# Fitting a helical minibinder to a SET domain protein

The site posed a mixed chemical problem: a helical binder had to satisfy exposed backbone groups along the target's strands and loops, cover aromatic side chains, and accommodate both acidic and basic residues. The target was a SET domain-containing protein from the Terrabacteria group, possibly just one domain of it. Nothing was measured: every structure and outcome here came from a prediction model.

Target sequence: MRIIYIKDTGKYGRGIYAACDIKKGEFIEEAPLIVIPKDEWKQMRKSILSNYVFQWGEHKAIALGYGSLYNHSYTPNARYHTNVDNCTILFYAFSDIKTGDEITVNYNGDPYDNSPLWFDVID

Starting binder, 92 residues: GRRFFTTPEEIERARELFSRLKSALAAGRREEALRVLRELADAFGEEPFADEEALESLLAELYLISGIRAGQAEAMEDRLMELMREVRRELQ

The two are predicted to dock like this:
Amino acid sequence: MRIIYIKDTGKYGRGIYAACDIKKGEFIEEAPLIVIPKDEWKQMRKSILSNYVFQWGEHKAIALGYGSLYNHSYTPNARYHTNVDNCTILFYAFSDIKTGDEITVNYNGDPYDNSPLWFDVID
Amino acid sequence: GRRFFTTPEEIERARELFSRLKSALAAGRREEALRVLRELADAFGEEPFADEEALESLLAELYLISGIRAGQAEAMEDRLMELMREVRRELQ
Repeated sequence: MRIIYIKDTGKYGRGIYAACDIKKGEFIEEAPLIVIPKDEWKQMRKSILSNYVFQWGEHKAIALGYGSLYNHSYTPNARYHTNVDNCTILFYAFSDIKTGDEITVNYNGDPYDNSPLWFDVID
Repeated sequence: GRRFFTTPEEIERARELFSRLKSALAAGRREEALRVLRELADAFGEEPFADEEALESLLAELYLISGIRAGQAEAMEDRLMELMREVRRELQ
């Protein structure tokens, strides 16, 4: 049974939603990364990809699965951790998530980090 | 690159400092940002500030341990590198 799904609301954004109840601390997904070397990123930085990339050391990365599609919240119900050795990002429930809830993360990488984001928050 | 944060305690301290640094930068509070960077030097030594390559490694590691999404952050990154260079000059 799939525990998450994408819901497309047109040009105003997409979100990731819970297909079932997910308990606090429960694993959601391990998203493999496509790493974009910094020299190649210079040619892409004015593209829509700039809204979806993670900082990966000196490089950028797009997370596969649904990893780059979660929306930001300063009161998130999920969190993620980098796994440098596997070149992945792991997503977990930060609080109980009910069926139909949007699953959100803090783009600062820490659910408690209230610092402003370094780009406009969209989706 | 070089690694400056290896234990869980070091990583958590570095994340906290980075959060405060980002907040100070966003608020335009230059002296607060410099104070946070000096705290980083006090906690982890002067090695992260030893030369330009070390500063680049420091920022890269802060990004890796945080996993921030920051696709349009060049101006903020430039401001941060300037402050890091200022602290490096103070330590010399």

Initially, the binder's helix 1 faced target Asp113 to Trp118, helix 3 lay against target Gln55 to Gly57, and the loop leading into helix 4 made backbone hydrogen bonds with target Gln55 and Tyr107. Each step mutated the parent, meaning the best binder so far.

## Step 1: Ser23Gln and Ala75Arg

Ser23Gln and Ala75Arg were predicted to make the binder engage the target better. In helix 1, Ser23 had only grazed target Ser115, whereas the longer glutamine rested against target Asp113. In helix 4, Ala75 had lacked a steady partner; arginine hydrogen-bonded to the backbone of target Pro116 and lay against target Trp118 and Val121. Greater reach probably helped, though the pose also shifted and neither mutation was tested alone. Both were carried forward.

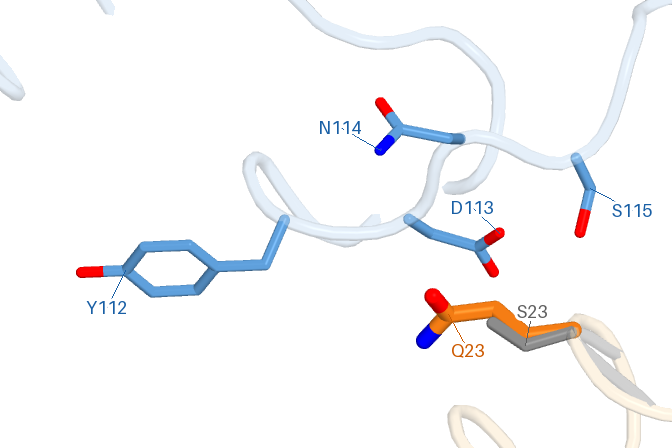
Ser23Gln near target Asp113 and Ser115, with the old binder overlaid on the new pose, the old side chain gray, the new one orange and target residues blue. Each close-up shows one of several predicted models, with close polar atoms joined by dashes; the text goes by what most predictions agree on, which may be fewer bonds.

## Step 2: Ala60Thr, Gln72Phe and Arg75Glu

With Ala60Thr, Gln72Phe and Arg75Glu, predicted engagement fell below the parent's. Thr60 in helix 3 touched target Gly57 as alanine had. In helix 4, Gln72 had hydrogen-bonded to target Asn108 and the backbone of target Pro116 and Trp118; phenylalanine lay against Trp118 but could make none of those bonds. Glu75 lost the arginine's contacts, so the decline plausibly arose in helix 4. The parent stayed.

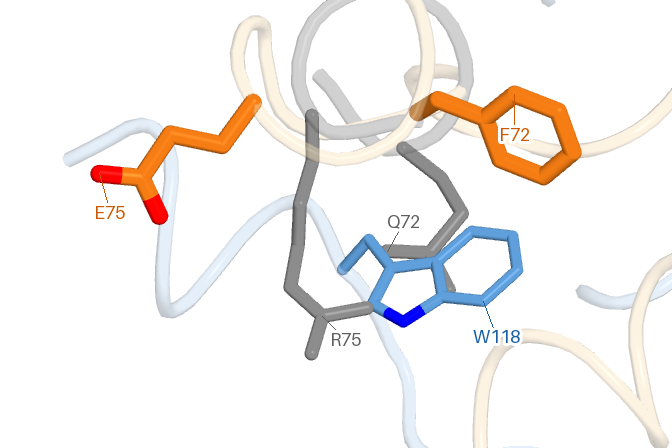
Gln72Phe and Arg75Glu beside target Trp118, with the old binder overlaid on the new pose.

## Step 3: Ser19Glu, Gln72Leu and Arg75Gln

Modelled binding after Ser19Glu, Gln72Leu and Arg75Gln was sharply reduced. Ser19 in helix 1 had hydrogen-bonded to target Asp110; glutamate instead brought negative charge close to target Asp110 and Asp113. Neither Leu72 nor Gln75 found a steady partner. Repulsion probably compounded the loss of helix 4 contacts, and the variant was dropped.

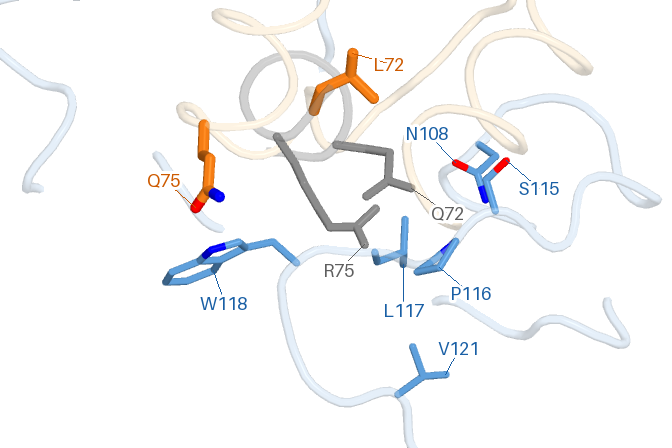
Gln72Leu and Arg75Gln with target Asn108, Pro116, Trp118 and Val121.

## Step 4: Ile65Met, Arg69Glu and Gln72Glu

Ile65Met, Arg69Glu and Gln72Glu left the predicted hold far looser, and were discarded. Ile65 in helix 3 had merely brushed target Thr82, but Arg69 in the loop had lain against target Phe54, Tyr107 and Trp118 and bonded to the backbone of target Asn51. Glutamate cannot donate the side-chain hydrogen bonds of Arg69 or Gln72, a plausible cause, although the model could not place this variant reliably.

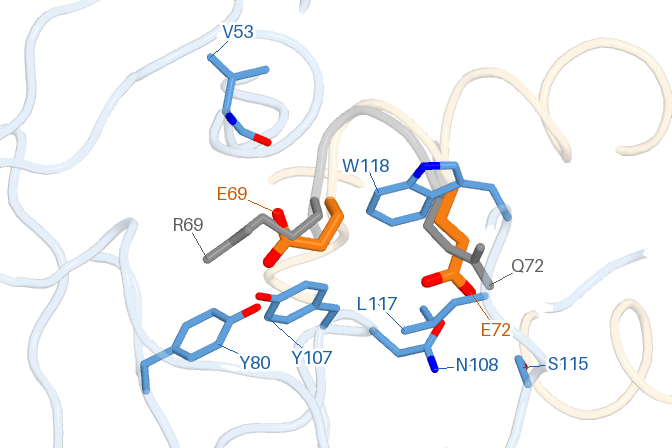
Arg69Glu and Gln72Glu near target Tyr107, Asn108 and Trp118, with the variant overlaid on the parent's pose.

## Step 5: Glu56Arg and Ile68Val

Judged against the parent, Glu56Arg and Ile68Val conferred essentially no change in predicted binding. Binder position 56, in helix 3, had no steady partner with either charge. In the loop, valine kept isoleucine's backbone pairing with target Gln55 and its contact with target Asn108, so the extra carbon seemed dispensable. The parent was retained.

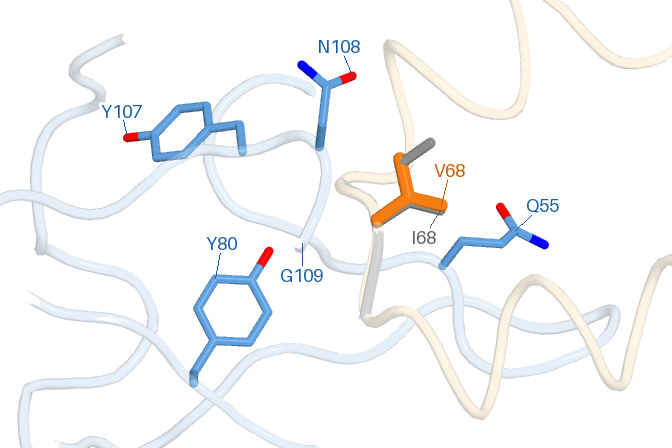
Ile68Val with target Gln55 and Asn108.

## Step 6: Tyr63Gln and Leu64Met

Tyr63Gln and Leu64Met made the binder a much poorer partner in the model. Both helix 3 residues kept their neighbours: target Gln55 for position 63, and target Trp56, Gly57 and Val84 for position 64. Yet the pose shifted, and binder Arg75 lost target Pro116 and Val121. The ring or the leucine's shape may have helped seat the binder. Neither mutation was kept.

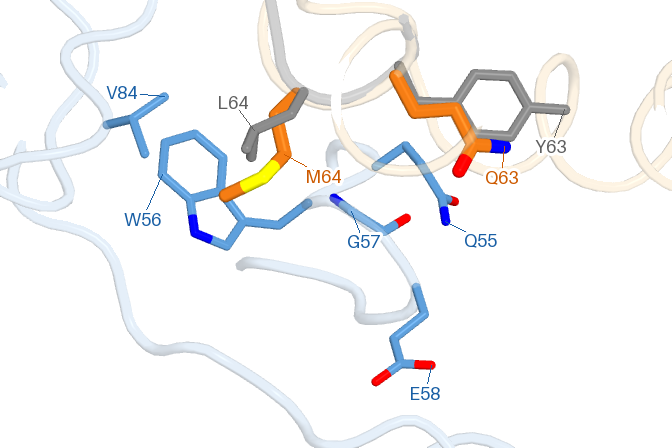
Tyr63Gln and Leu64Met with target Gln55, Trp56, Gly57 and Val84.

## Step 7: Ala70Tyr and Arg75Ile

Under Ala70Tyr and Arg75Ile, computed engagement was lower than the parent's. At the start of helix 4, tyrosine preserved alanine's contacts with target Val53 and Lys60, reached target Ser50, and hydrogen-bonded to target Trp41. Ile75 still touched target Trp118 but lost target Val121 and the bond to Pro116. That loss may have outweighed the gains, or the tyrosine may have fitted poorly. The parent stood.

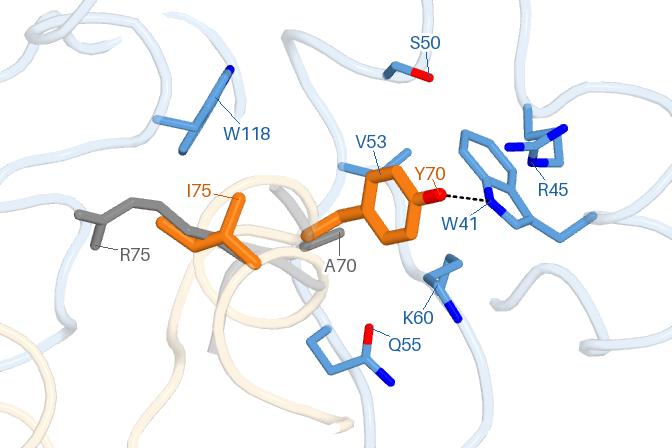
Ala70Tyr and Arg75Ile with target Trp41, Val53, Lys60 and Trp118.

## Step 8: Arg15Lys, Ser57Arg and Ile68Val

Predicted binding after Arg15Lys, Ser57Arg and Ile68Val improved. Arg15 in helix 1 had lacked a steady partner; lysine hydrogen-bonded to target His81, despite approaching the positive target Arg79. Binder Lys22 also gained a bond to the backbone of target Asn108. Binder position 57 in helix 3 remained without steady contact, and Val68 behaved as in step 5. Helix 1 was thus the likeliest source of the gain, though this was not isolated. All three mutations entered the parent.

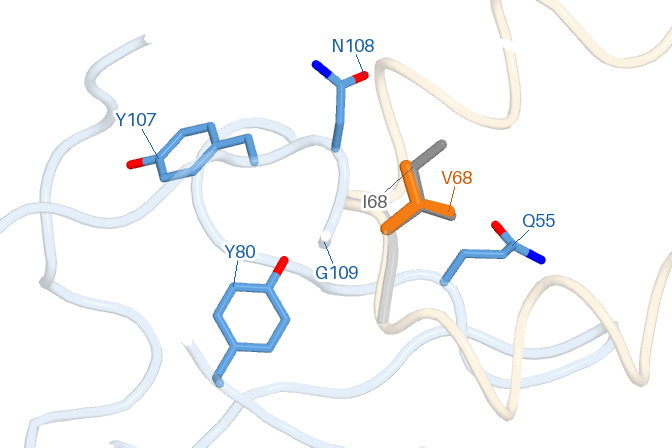
Ile68Val beside target Gln55, Tyr107 and Asn108.

## Step 9: Ser19Phe, Gln23Thr and Gly67Asp

Ser19Phe, Gln23Thr and Gly67Asp greatly loosened the modelled hold. Phe19 traded the bond to target Asp110 for contact with target Asp113, while Thr23 left Asp113 to bond with target Ser115. In the loop, Asp67 kept glycine's backbone bond to target Tyr80 and added bonds to target Thr82. However, the pose moved and binder Lys15 lost target His81, so the new bonds may have come at the expense of overall fit. The variant was set aside.

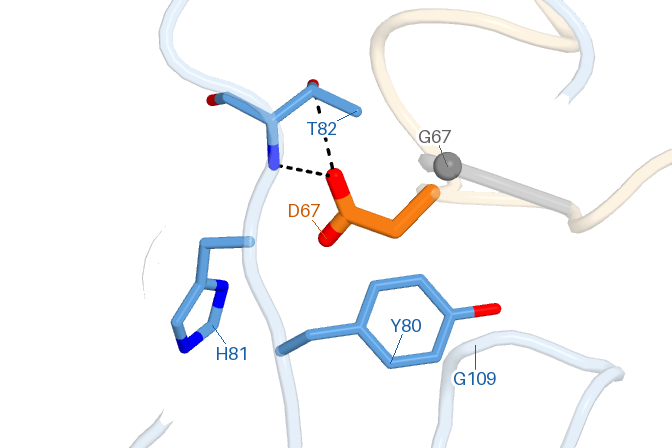
Gly67Asp with target Tyr80, His81 and Thr82.

## Step 10: Leu64Arg, Ser66Ala and Ala73Val

Relative to the parent, Leu64Arg, Ser66Ala and Ala73Val conferred greatly diminished predicted binding, with no trustworthy pose. Ser66 in helix 3 had only skimmed the target, and Ala73 in helix 4 had rested on target Gln55. Putting charge on Leu64's greasy patch, by target Trp56 and Val84, seemed the likeliest problem, though valine might also have crowded Gln55. None was carried forward.

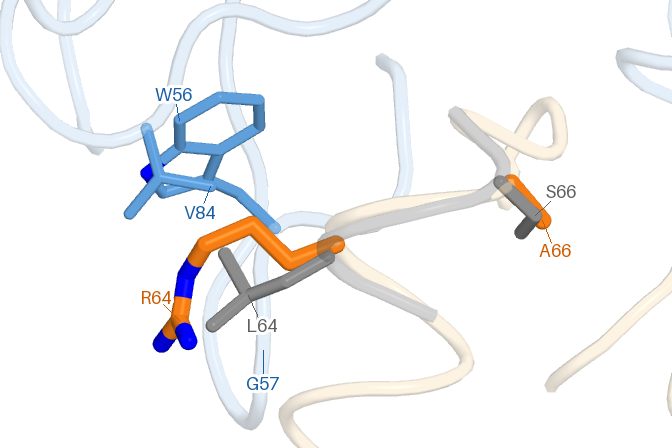
Leu64Arg and Ser66Ala with target Trp56, Gly57 and Val84.

## Step 11: Lys22Phe and Gln23Glu

Lys22Phe and Gln23Glu were predicted to make the binder hold much less well. Lys22 in helix 1 had formed a salt bridge with target Asp113 and hydrogen bonds with target Asn108 and Ser115; phenylalanine scarcely reached them. Glu23 placed a carboxylate beside Asp113. Charge repulsion, or a bulky ring facing this polar loop, could explain the drop. The parent remained.

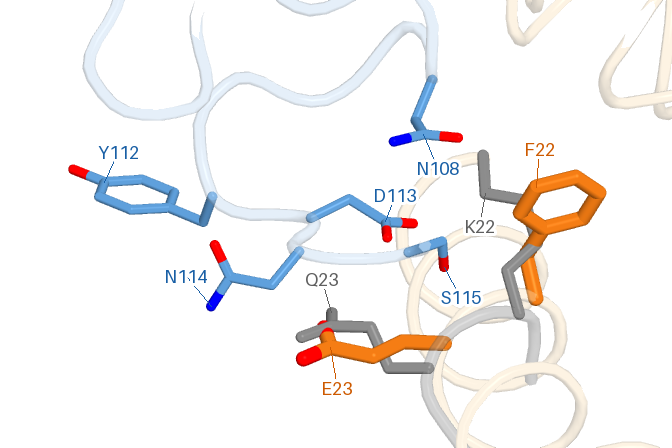
Lys22Phe and Gln23Glu with target Asn108, Asp113 and Ser115.

## Step 12: Ser19Ile and Leu64Ile

With Ser19Ile and Leu64Ile, modelled engagement fell far below the parent's. Ile19 replaced serine's hydrogen bond with hydrocarbon against target Asp110 and Asp113, a poor match for carboxylates. Ile64 kept leucine's partners, although its different branching could have altered the fit, and binder Tyr63 lost target Gly57. Either mutation might have been responsible, and both were dropped.

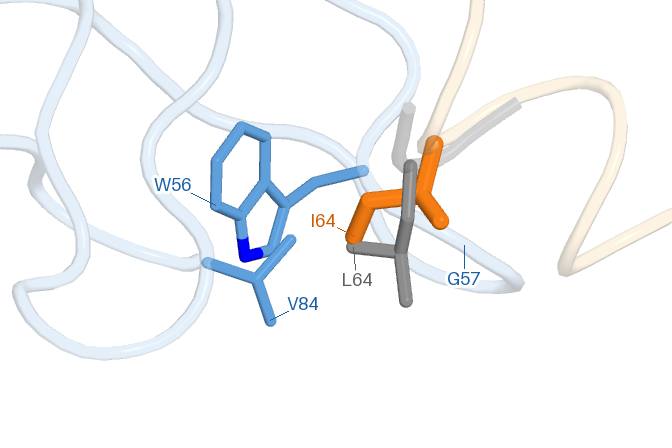
Leu64Ile with target Trp56, Gly57 and Val84.

## Step 13: Val68Ala, Arg69Val and Ala70Leu

Computed binding after Val68Ala, Arg69Val and Ala70Leu was drastically reduced. These consecutive residues had paired their backbones with target Gln55, Tyr107 and Val53, respectively. Valine lacks arginine's reach and polar tip, and changing all three side chains may have unseated the segment, but no dependable pose emerged to show this. The parent was kept.

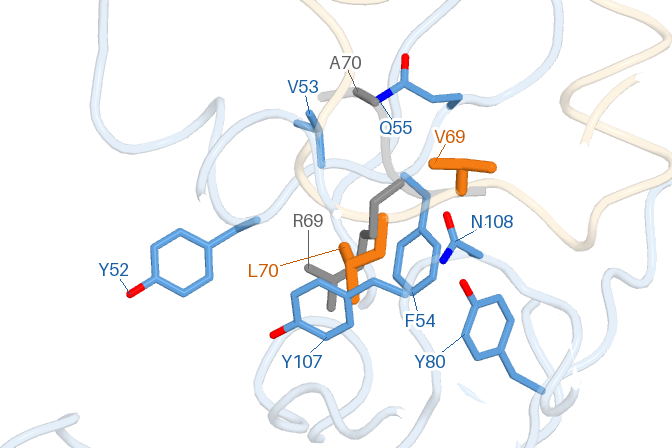
Arg69Val and Ala70Leu with target Val53, Phe54, Gln55 and Tyr107.

## Step 14: Lys22Gln and Tyr63Trp

Lys22Gln and Tyr63Trp left the predicted hold neither appreciably tighter nor looser. Tryptophan covered target Gln55 and Gly57 as tyrosine had. Gln22 gave up lysine's salt bridge and hydrogen bonds, suggesting that these mattered little, unless tryptophan compensated. Their loss alone therefore seemed unlikely to explain step 11. The parent was unchanged.

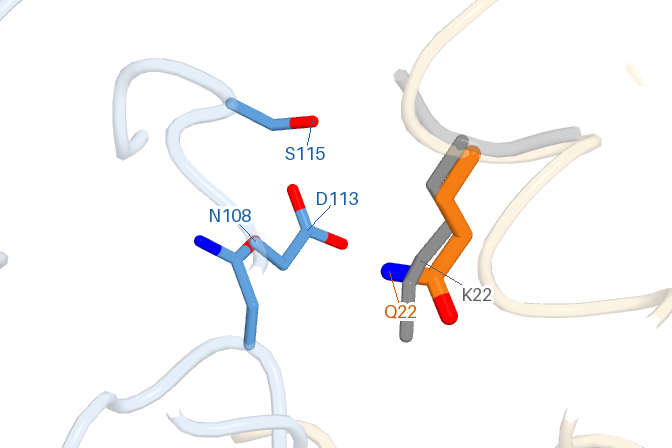
Lys22Gln with target Asn108, Asp113 and Ser115.

## Step 15: Lys15Glu and Arg69Leu

Compared with the parent, Lys15Glu and Arg69Leu conferred much weaker predicted binding. Glu15 formed a salt bridge with target Arg79 but lost the bond to target His81. Leu69 preserved arginine's aromatic neighbours and backbone pairing, yet could not bond to the backbone of target Asn51. Hydrophobic contact alone may be insufficient there, though Glu15 could share the blame. Neither was adopted.

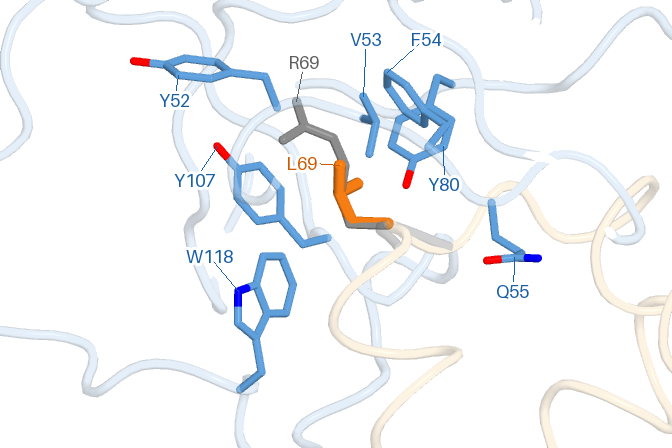
Arg69Leu with target Phe54, Tyr107 and Trp118.

## Step 16: Gln23Arg and Glu74Ile

Gln23Arg and Glu74Ile made the binder engage far more weakly in the model. Arg23 touched target Ser115 instead of Asp113, forming no salt bridge. In helix 4, Ile74 lost glutamate's salt bridge with target Arg45, and elsewhere binder Lys15 let go of target His81. These polar losses plausibly contributed, and the parent stayed.

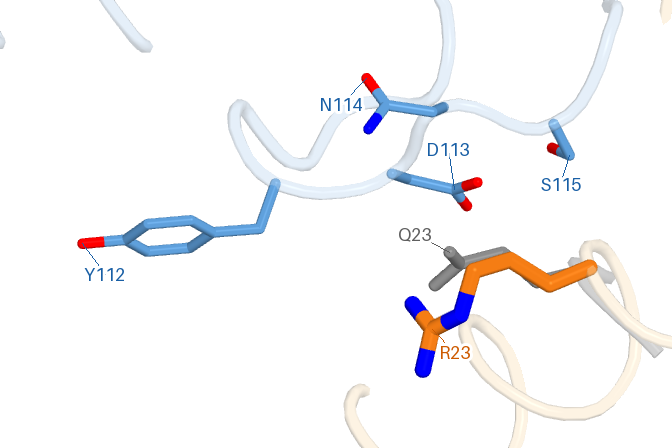
Gln23Arg with target Asp113 and Ser115.

## What the predictions favored

The best design came from step 8 and carried Arg15Lys, Ser23Gln, Ser57Arg, Ile68Val and Ala75Arg. Its predicted binding was far better than the starting binder's, with a confidently modelled interface.

Final binder: GRRFFTTPEEIERAKELFSRLKQALAAGRREEALRVLRELADAFGEEPFADEEALERLLAELYLISGVRAGQAERMEDRLMELMREVRRELQ

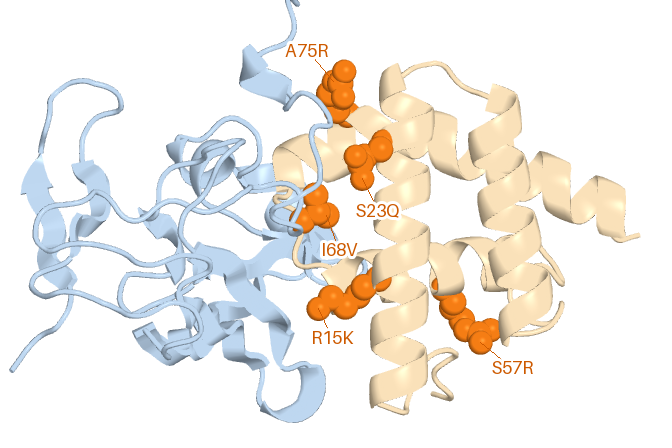
The whole final complex, with the target pale blue, the binder pale orange and side chains that differ from the start as orange spheres.

Because mutations came in groups, these preferences remain inferences. The predictions favored backbone pairing through binder residues 67 to 70, with valine or isoleucine at 68 and Arg69 reaching past the target's aromatics to its backbone. Helix 3 did best with an aromatic at 63 and leucine on the target's Trp56 and Val84 patch. In helix 4, they favored the hydrogen-bond donors Gln72 and Arg75 around target Trp118, and Glu74 opposite target Arg45. Helix 1 suited Lys15, Ser19 and Gln23, with lysine or glutamine at 22.

The predictions argued against acidic or bulky hydrophobic side chains facing target Asp110 and Asp113, against replacing Leu64 even conservatively, and against removing the donors at binder positions 69, 72 and 75 for the sake of new contacts elsewhere.